# Mutations in a minibinder against a DnaA C-terminal domain-containing protein

The target is the chromosomal replication initiator DnaA C-terminal domain-containing protein of a Pseudonocardiales bacterium.

Target sequence: MSNSSSPYAPRRRLRSSLRQIQELVADYYALGPGELLGRSRTRELSAARHLAIYLAHEITGASLRALGEAFQRDHTTVLYALRRVSADLGRDPCAVAALETLRRQLETAQQPSEENQLVQLHPMEGGS

Starting binder sequence: PLHVSEDDFRAMAALVGESDARRILRPHAEMVAEGEDEDDIRPFEQFVRDLVREGRELMRARQ

Co-folded model of the target and the binder:
Amino acid sequence: MSNSSSPYAPRRRLRSSLRQIQELVADYYALGPGELLGRSRTRELSAARHLAIYLAHEITGASLRALGEAFQRDHTTVLYALRRVSADLGRDPCAVAALETLRRQLETAQQPSEENQLVQLHPMEGGS
Amino acid sequence: PLHVSEDDFRAMAALVGESDARRILRPHAEMVAEGEDEDDIRPFEQFVRDLVREGRELMRARQ
């Protein structure tokens, strides 16, 4: 059995990817440090957490338990979040738009070779 | 409030495992006891019903 001799170190990349997604979503919703992982349950904060979990699962394919560890939640709470967002995407255009925006921002952040000229020289702020 | 029969529980357990089925069902009692808004409770109850239905489908597909 290969002892994690895959070309990558998946557990380290997974943790780094999950943290990147958490930071991206926190920035999108203008959340303070640690609010995404905290215990506060306002309706807006719960929705942001559910969407962050959904995006993390979509991008990384991480198990429910790995997502639970990353989001400091029970893995069955992660399962609920995934199902709840899937249902919301079928009927809430704001949820769809937020997810699409976050997907694009994450893809741009994960492909630095294409951003070397688009971002740094534009005077308008709308950089990606 | 949501009532999960023994057969419903077995269907959930076939899909997600017995321990996780119990973990899923516990929050409902807490939501009700804490008087959470029906608009927050109802999506959770639908989630449970969906798991029961999917578990029953899984069990029927086997035999």

All structures and binding outcomes here are computed predictions, not measurements.

## Step 1: Glu54Lys

Glu54Lys is predicted to weaken binding sharply relative to the starting design, which remains the incumbent. Glu54, on the binder's third helix, forms a salt bridge with target Arg83, whereas the mutant cannot be placed reliably on the target. Lysine probably turns that attraction into repulsion between positive charges.

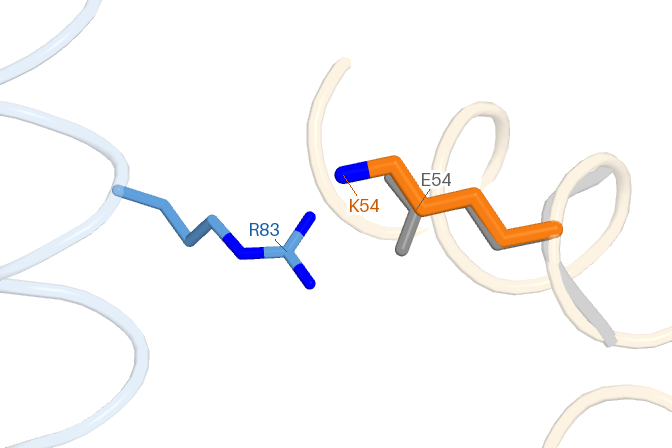
Glu54Lys near target Arg83, overlaid on the earlier pose, with the old side chain gray, the new one orange and target residues blue. Only one of the repeated predictions is pictured each time, with dashes for its possible hydrogen bonds; the text counts only contacts that most of the models share.

## Step 2: Pro27Asn

Pro27Asn is predicted to strengthen binding and is carried forward. Pro27, in the second helix, has no persistent target contact. Asparagine lightly touches target Asp74, Thr76 and Thr77, and binder Arg23 now packs against Asp74. An amide plausibly suits this polar patch, and removing proline may also regularize the helix.

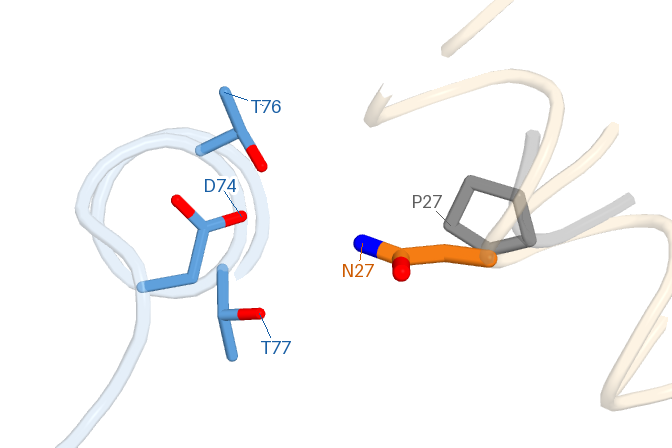
Pro27Asn with target Asp74, Thr76 and Thr77.

## Step 3: Phe44Tyr/Gln46Arg

Phe44Tyr/Gln46Arg strengthens predicted binding further, giving a new incumbent. On the third helix, tyrosine preserves phenylalanine's packing against target Tyr80 while adding a hydroxyl. Gln46 makes no lasting contact, and its replacement lies near the similarly charged target Arg91. These contacts do not explain the gain, and neither mutation can be credited alone.

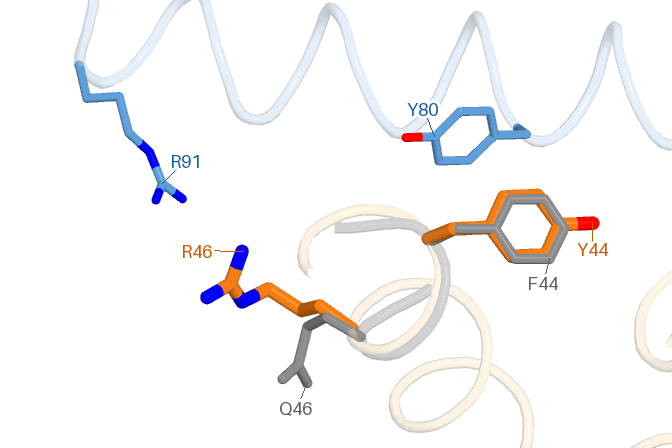
Phe44Tyr/Gln46Arg with target Tyr80 and Arg91.

## Step 4: Asp8Glu/Glu36Gly

With Asp8Glu/Glu36Gly, predicted binding is essentially unchanged, and the incumbent stays. Position 8, in the first helix, has no stable target contact with either acid. Glycine at loop position 36 gives up a salt bridge to target Arg41, while binder Asn27 gains a hydrogen bond to target Thr76. The bridge may be dispensable, or its loss may be offset.

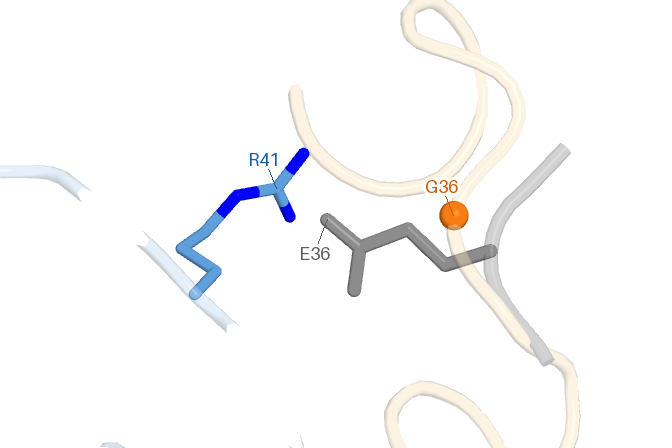
Glu36Gly with target Arg41.

## Step 5: Leu51Gln

A large weakening of binding is predicted for Leu51Gln, which is discarded. Leu51, on the third helix, only grazes target Arg83, and glutamine grazes both Leu79 and Arg83. So small a change in contacts does not account for the result. Leucine may support the binder's own hydrophobic packing in a way that a polar amide cannot.

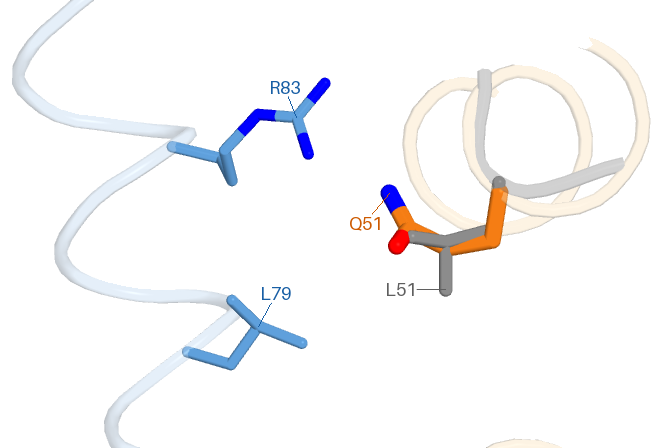
Leu51Gln with target Leu79 and Arg83.

## Step 6: Tyr44Phe/Arg46Lys/Glu54Trp

Tyr44Phe/Arg46Lys/Glu54Trp is predicted to weaken binding greatly and is not kept. No dependable bound arrangement emerges. Phenylalanine has already packed against target Tyr80 in earlier designs, and lysine retains the positive charge near target Arg91. Tryptophan, which cannot replace the Glu54 salt bridge to target Arg83, is therefore the likeliest cause, although it is not tested alone.

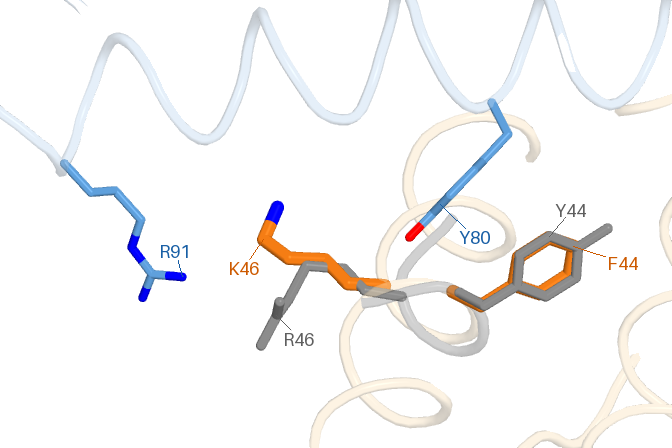
Tyr44Phe and Arg46Lys with target Tyr80 and Arg91.

## Step 7: Val16Thr/Asp20Ile/Leu51Val

Val16Thr/Asp20Ile/Leu51Val markedly weakens predicted binding, so the incumbent stands. The mutant's placement is uncertain. In the incumbent, Asp20 on the second helix hydrogen-bonds to target His75 and packs against His75 and Thr76; an isoleucine side chain cannot make such a bond. The other mutations add polarity at first-helix Val16, which brushes target Leu79, and shorten Leu51 near target Arg83. Any of them could contribute.

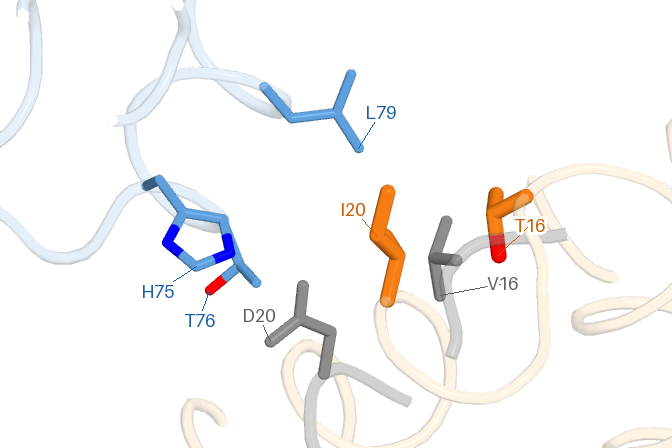
Asp20Ile and Val16Thr with target His75, Thr76 and Leu79.

## Step 8: Pro43Met

Pro43Met leaves predicted binding about the same and is not adopted. Proline and methionine both pack against target Arg84 from the third helix, and binder Asp40 gains a salt bridge to that arginine in the mutant. The proline ring thus appears unnecessary, but a longer nonpolar side chain offers no clear advantage.

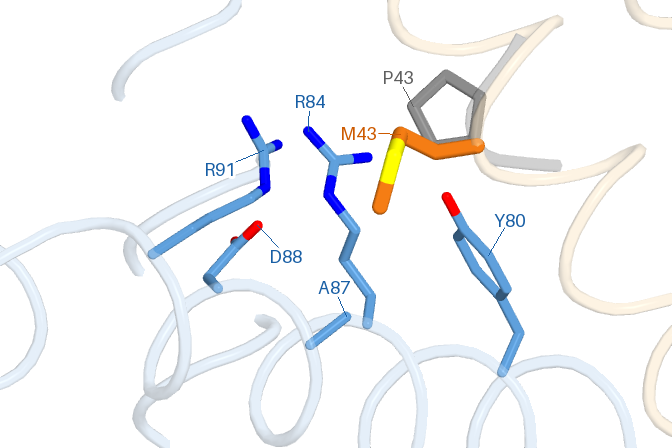
Pro43Met with target Tyr80, Arg84, Ala87, Asp88 and Arg91.

## Step 9: Pro43Asp/Tyr44Pro

Binding is predicted to weaken severely with Pro43Asp/Tyr44Pro, and the pair is dropped. The incumbent's packing against target Arg84 and Tyr80 gives way to an unresolved binding mode. Aspartate could in principle pair with Arg84, but proline at position 44 removes the aromatic partner of Tyr80 and may distort the helix. Their effects cannot be separated.

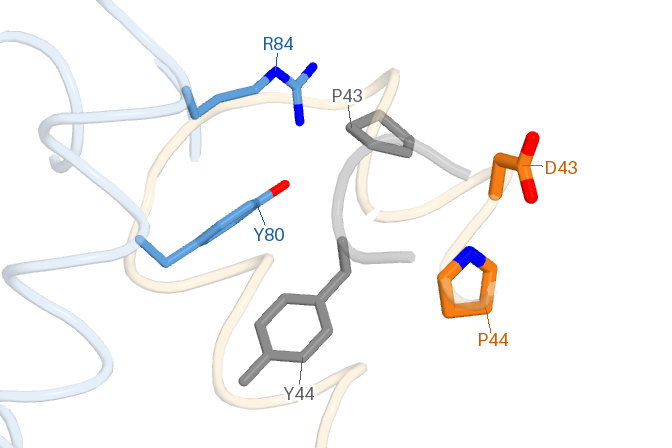
Pro43Asp/Tyr44Pro overlaid on the earlier pose, with target Tyr80 and Arg84.

## Step 10: Phe47Lys/Leu51Ile

Phe47Lys/Leu51Ile is predicted to weaken binding substantially, and the incumbent is retained. Phe47, on the third helix, packs against target Leu79, Tyr80 and Arg83, whereas the mutant finds no convincing position. Lysine probably fits poorly because it replaces a broad nonpolar ring with a positive charge beside Arg83. Isoleucine's branching close to the backbone may also disturb packing at position 51.

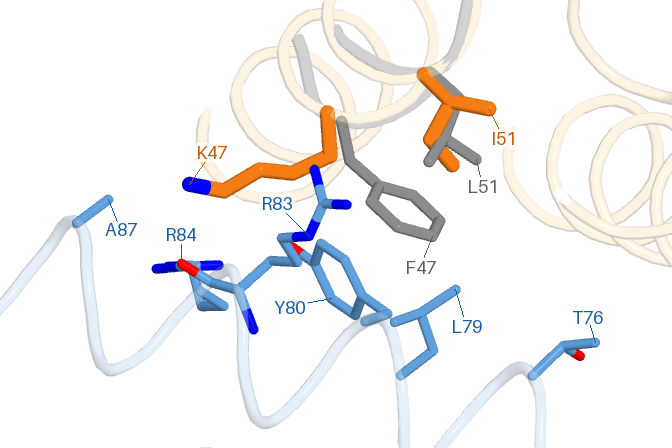
Phe47Lys/Leu51Ile overlaid on the earlier pose, with target Thr76, Leu79, Tyr80, Arg83, Arg84 and Ala87.

## Step 11: Asp39Glu

Asp39Glu has little effect on predicted binding and is not carried forward. Asp39, early in the third helix, forms a salt bridge with target Arg43 in the incumbent. The longer glutamate keeps the charge but makes only glancing contact, suggesting that this particular bridge is not essential.

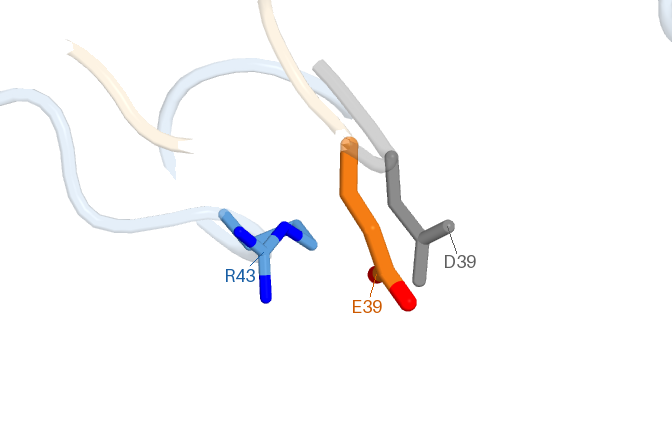
Asp39Glu with target Arg43.

## Step 12: Asp39Asn/Leu51Phe

For Asp39Asn/Leu51Phe, the prediction is much weaker binding, and neither mutation is kept. Asparagine trades the salt bridge to target Arg43 for a faint contact. Phenylalanine packs against target Leu79 and Arg83, where leucine only skims Arg83, so added contact does not ensure a better design. Since step 11 tolerates losing the bridge, the cause may be the lost negative charge or crowding by the ring.

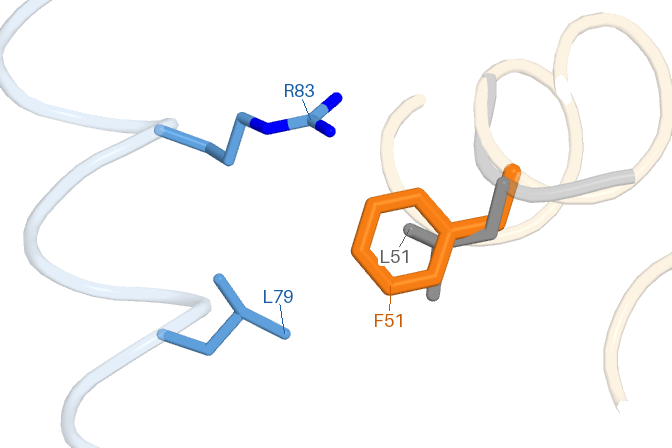
Leu51Phe with target Leu79 and Arg83.

## Step 13: Pro43Ile/Tyr44Trp/Glu54Arg

Pro43Ile/Tyr44Trp/Glu54Arg weakens predicted binding by a wide margin and is set aside. Its contacts cannot be assigned with confidence. Isoleucine and tryptophan add bulk where the incumbent packs against target Arg84 and Tyr80, while arginine reverses the charge facing target Arg83. By analogy with step 1, that reversal could suffice, so little can be concluded about the other mutations.

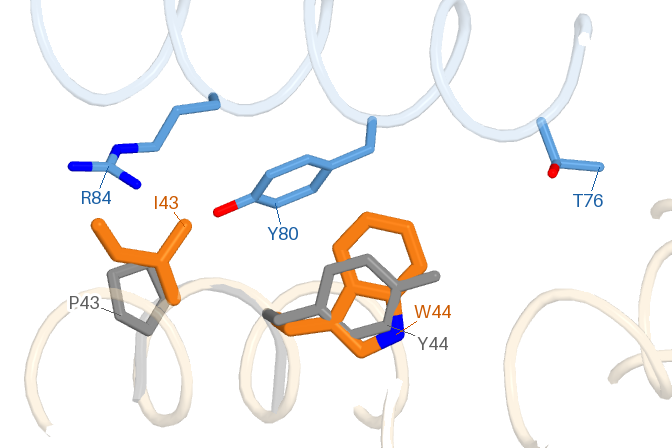
Tyr44Trp and Pro43Ile overlaid on the earlier pose, with target Thr76, Tyr80 and Arg84.

## Step 14: Asp39Asn/Tyr44Arg/Glu54Leu

Far weaker binding is predicted for Asp39Asn/Tyr44Arg/Glu54Leu, leaving the incumbent in place. No reliable complex is obtained. The mutations remove the acids paired with target Arg43 and Arg83 and replace the ring against target Tyr80 with a cation. Each makes the binder more positive, which probably suits this arginine-rich surface poorly.

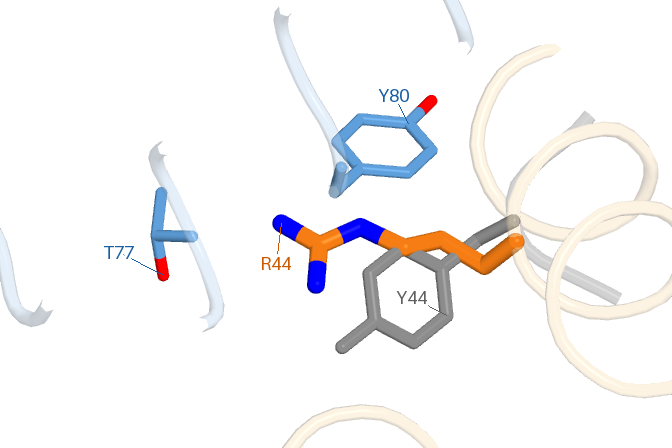
Tyr44Arg with target Thr77 and Tyr80.

## Step 15: Arg23Asn/Ile24His

Arg23Asn/Ile24His is predicted to weaken binding considerably and is discarded. In the incumbent's second helix, Arg23 forms a salt bridge with target Asp74 and packs against Asp74 and Thr76, while Ile24 also packs against Thr76. The mutant lacks a well-defined position on the target. Asparagine loses charge and reach, and histidine is more polar than isoleucine, so both may degrade the fit around Thr76.

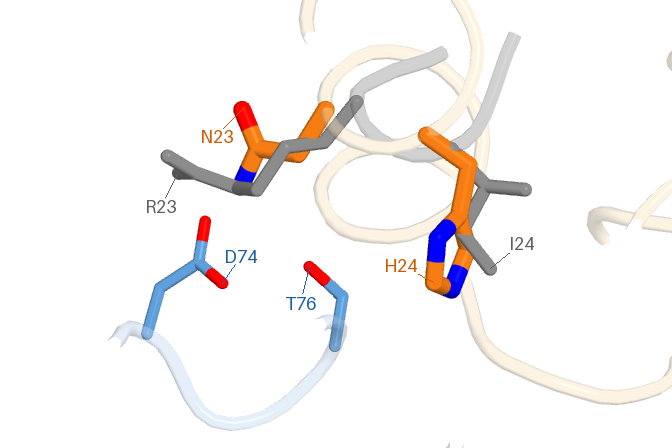
Arg23Asn/Ile24His with target Asp74 and Thr76.

## Step 16: Glu36Gly/Ile41Glu/Pro43Gly

Glu36Gly/Ile41Glu/Pro43Gly is predicted to strengthen binding and becomes the incumbent. Gly36 retains only a light contact with target Arg41 in place of the salt bridge. Binder position 41, on the third helix, has no consistent target contact before or after. Gly43 just reaches target Tyr80 and Arg84, where proline packs against Arg84.

Elsewhere, binder Asn27 gains hydrogen bonds to target Asp74, Thr76 and Thr77, while Arg23 loses its salt bridge to Asp74. The mutations may let the binder settle into a position that suits Asn27 better. None is isolated as the cause, although Glu36Gly brings no net gain in step 4.

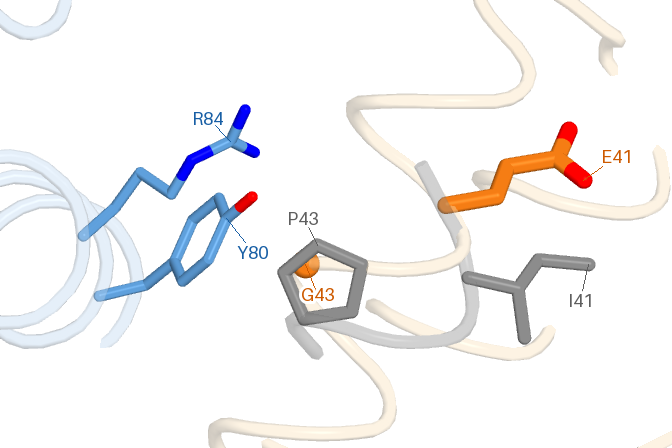
Pro43Gly and Ile41Glu with target Tyr80 and Arg84.

## Final design

The best design overall is that of step 16, which carries Pro27Asn/Glu36Gly/Ile41Glu/Pro43Gly/Phe44Tyr/Gln46Arg. It is predicted to bind much more strongly than the starting design, and its interface is modelled with confidence.

Final binder sequence: PLHVSEDDFRAMAALVGESDARRILRNHAEMVAEGGDEDDERGYERFVRDLVREGRELMRARQ

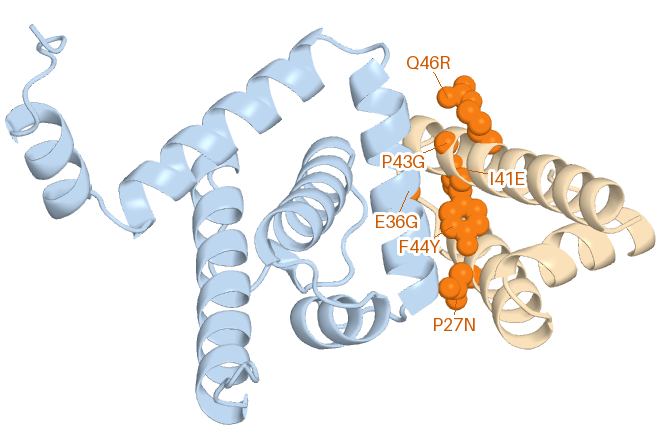
The final complex, with the target pale blue, the binder pale orange and side chains that differ from the start as orange spheres.

## What the predictions favor

The predictions favor an aromatic patch flanked by acids on the binder's third helix. Phe47 packs against target Leu79, Tyr80 and Arg83, and Tyr44 against Tyr80. Glu54 pairs with target Arg83, and every variant replacing it has much weaker predicted binding. In the final model, binder Asp39 and Asp40 form salt bridges with target Arg84, Asp40 also hydrogen-bonds to Tyr80, and loop residue Asp37 pairs with target Arg43.

On the second helix, the predictions favor short hydrogen-bonding side chains alongside close packing. Asp20 bonds to target His75, and Asn27 to Asp74, Thr76 and Thr77, while Arg23 and Ile24 pack against Thr76. Binder Met31 and Glu34 meet target Arg41 through packing and a salt bridge, respectively, though neither is varied.

Leucine is favored at binder position 51 despite its slight target contact, whereas positions 8, 36 and 43 tolerate some change. Single mutations argue against a positive charge at 54 and a polar amide at 51. Combined mutations suggest, less firmly, avoiding nonaromatic residues at 44 and 47, a nonpolar residue at 20, and replacement of Arg23 and Ile24 together.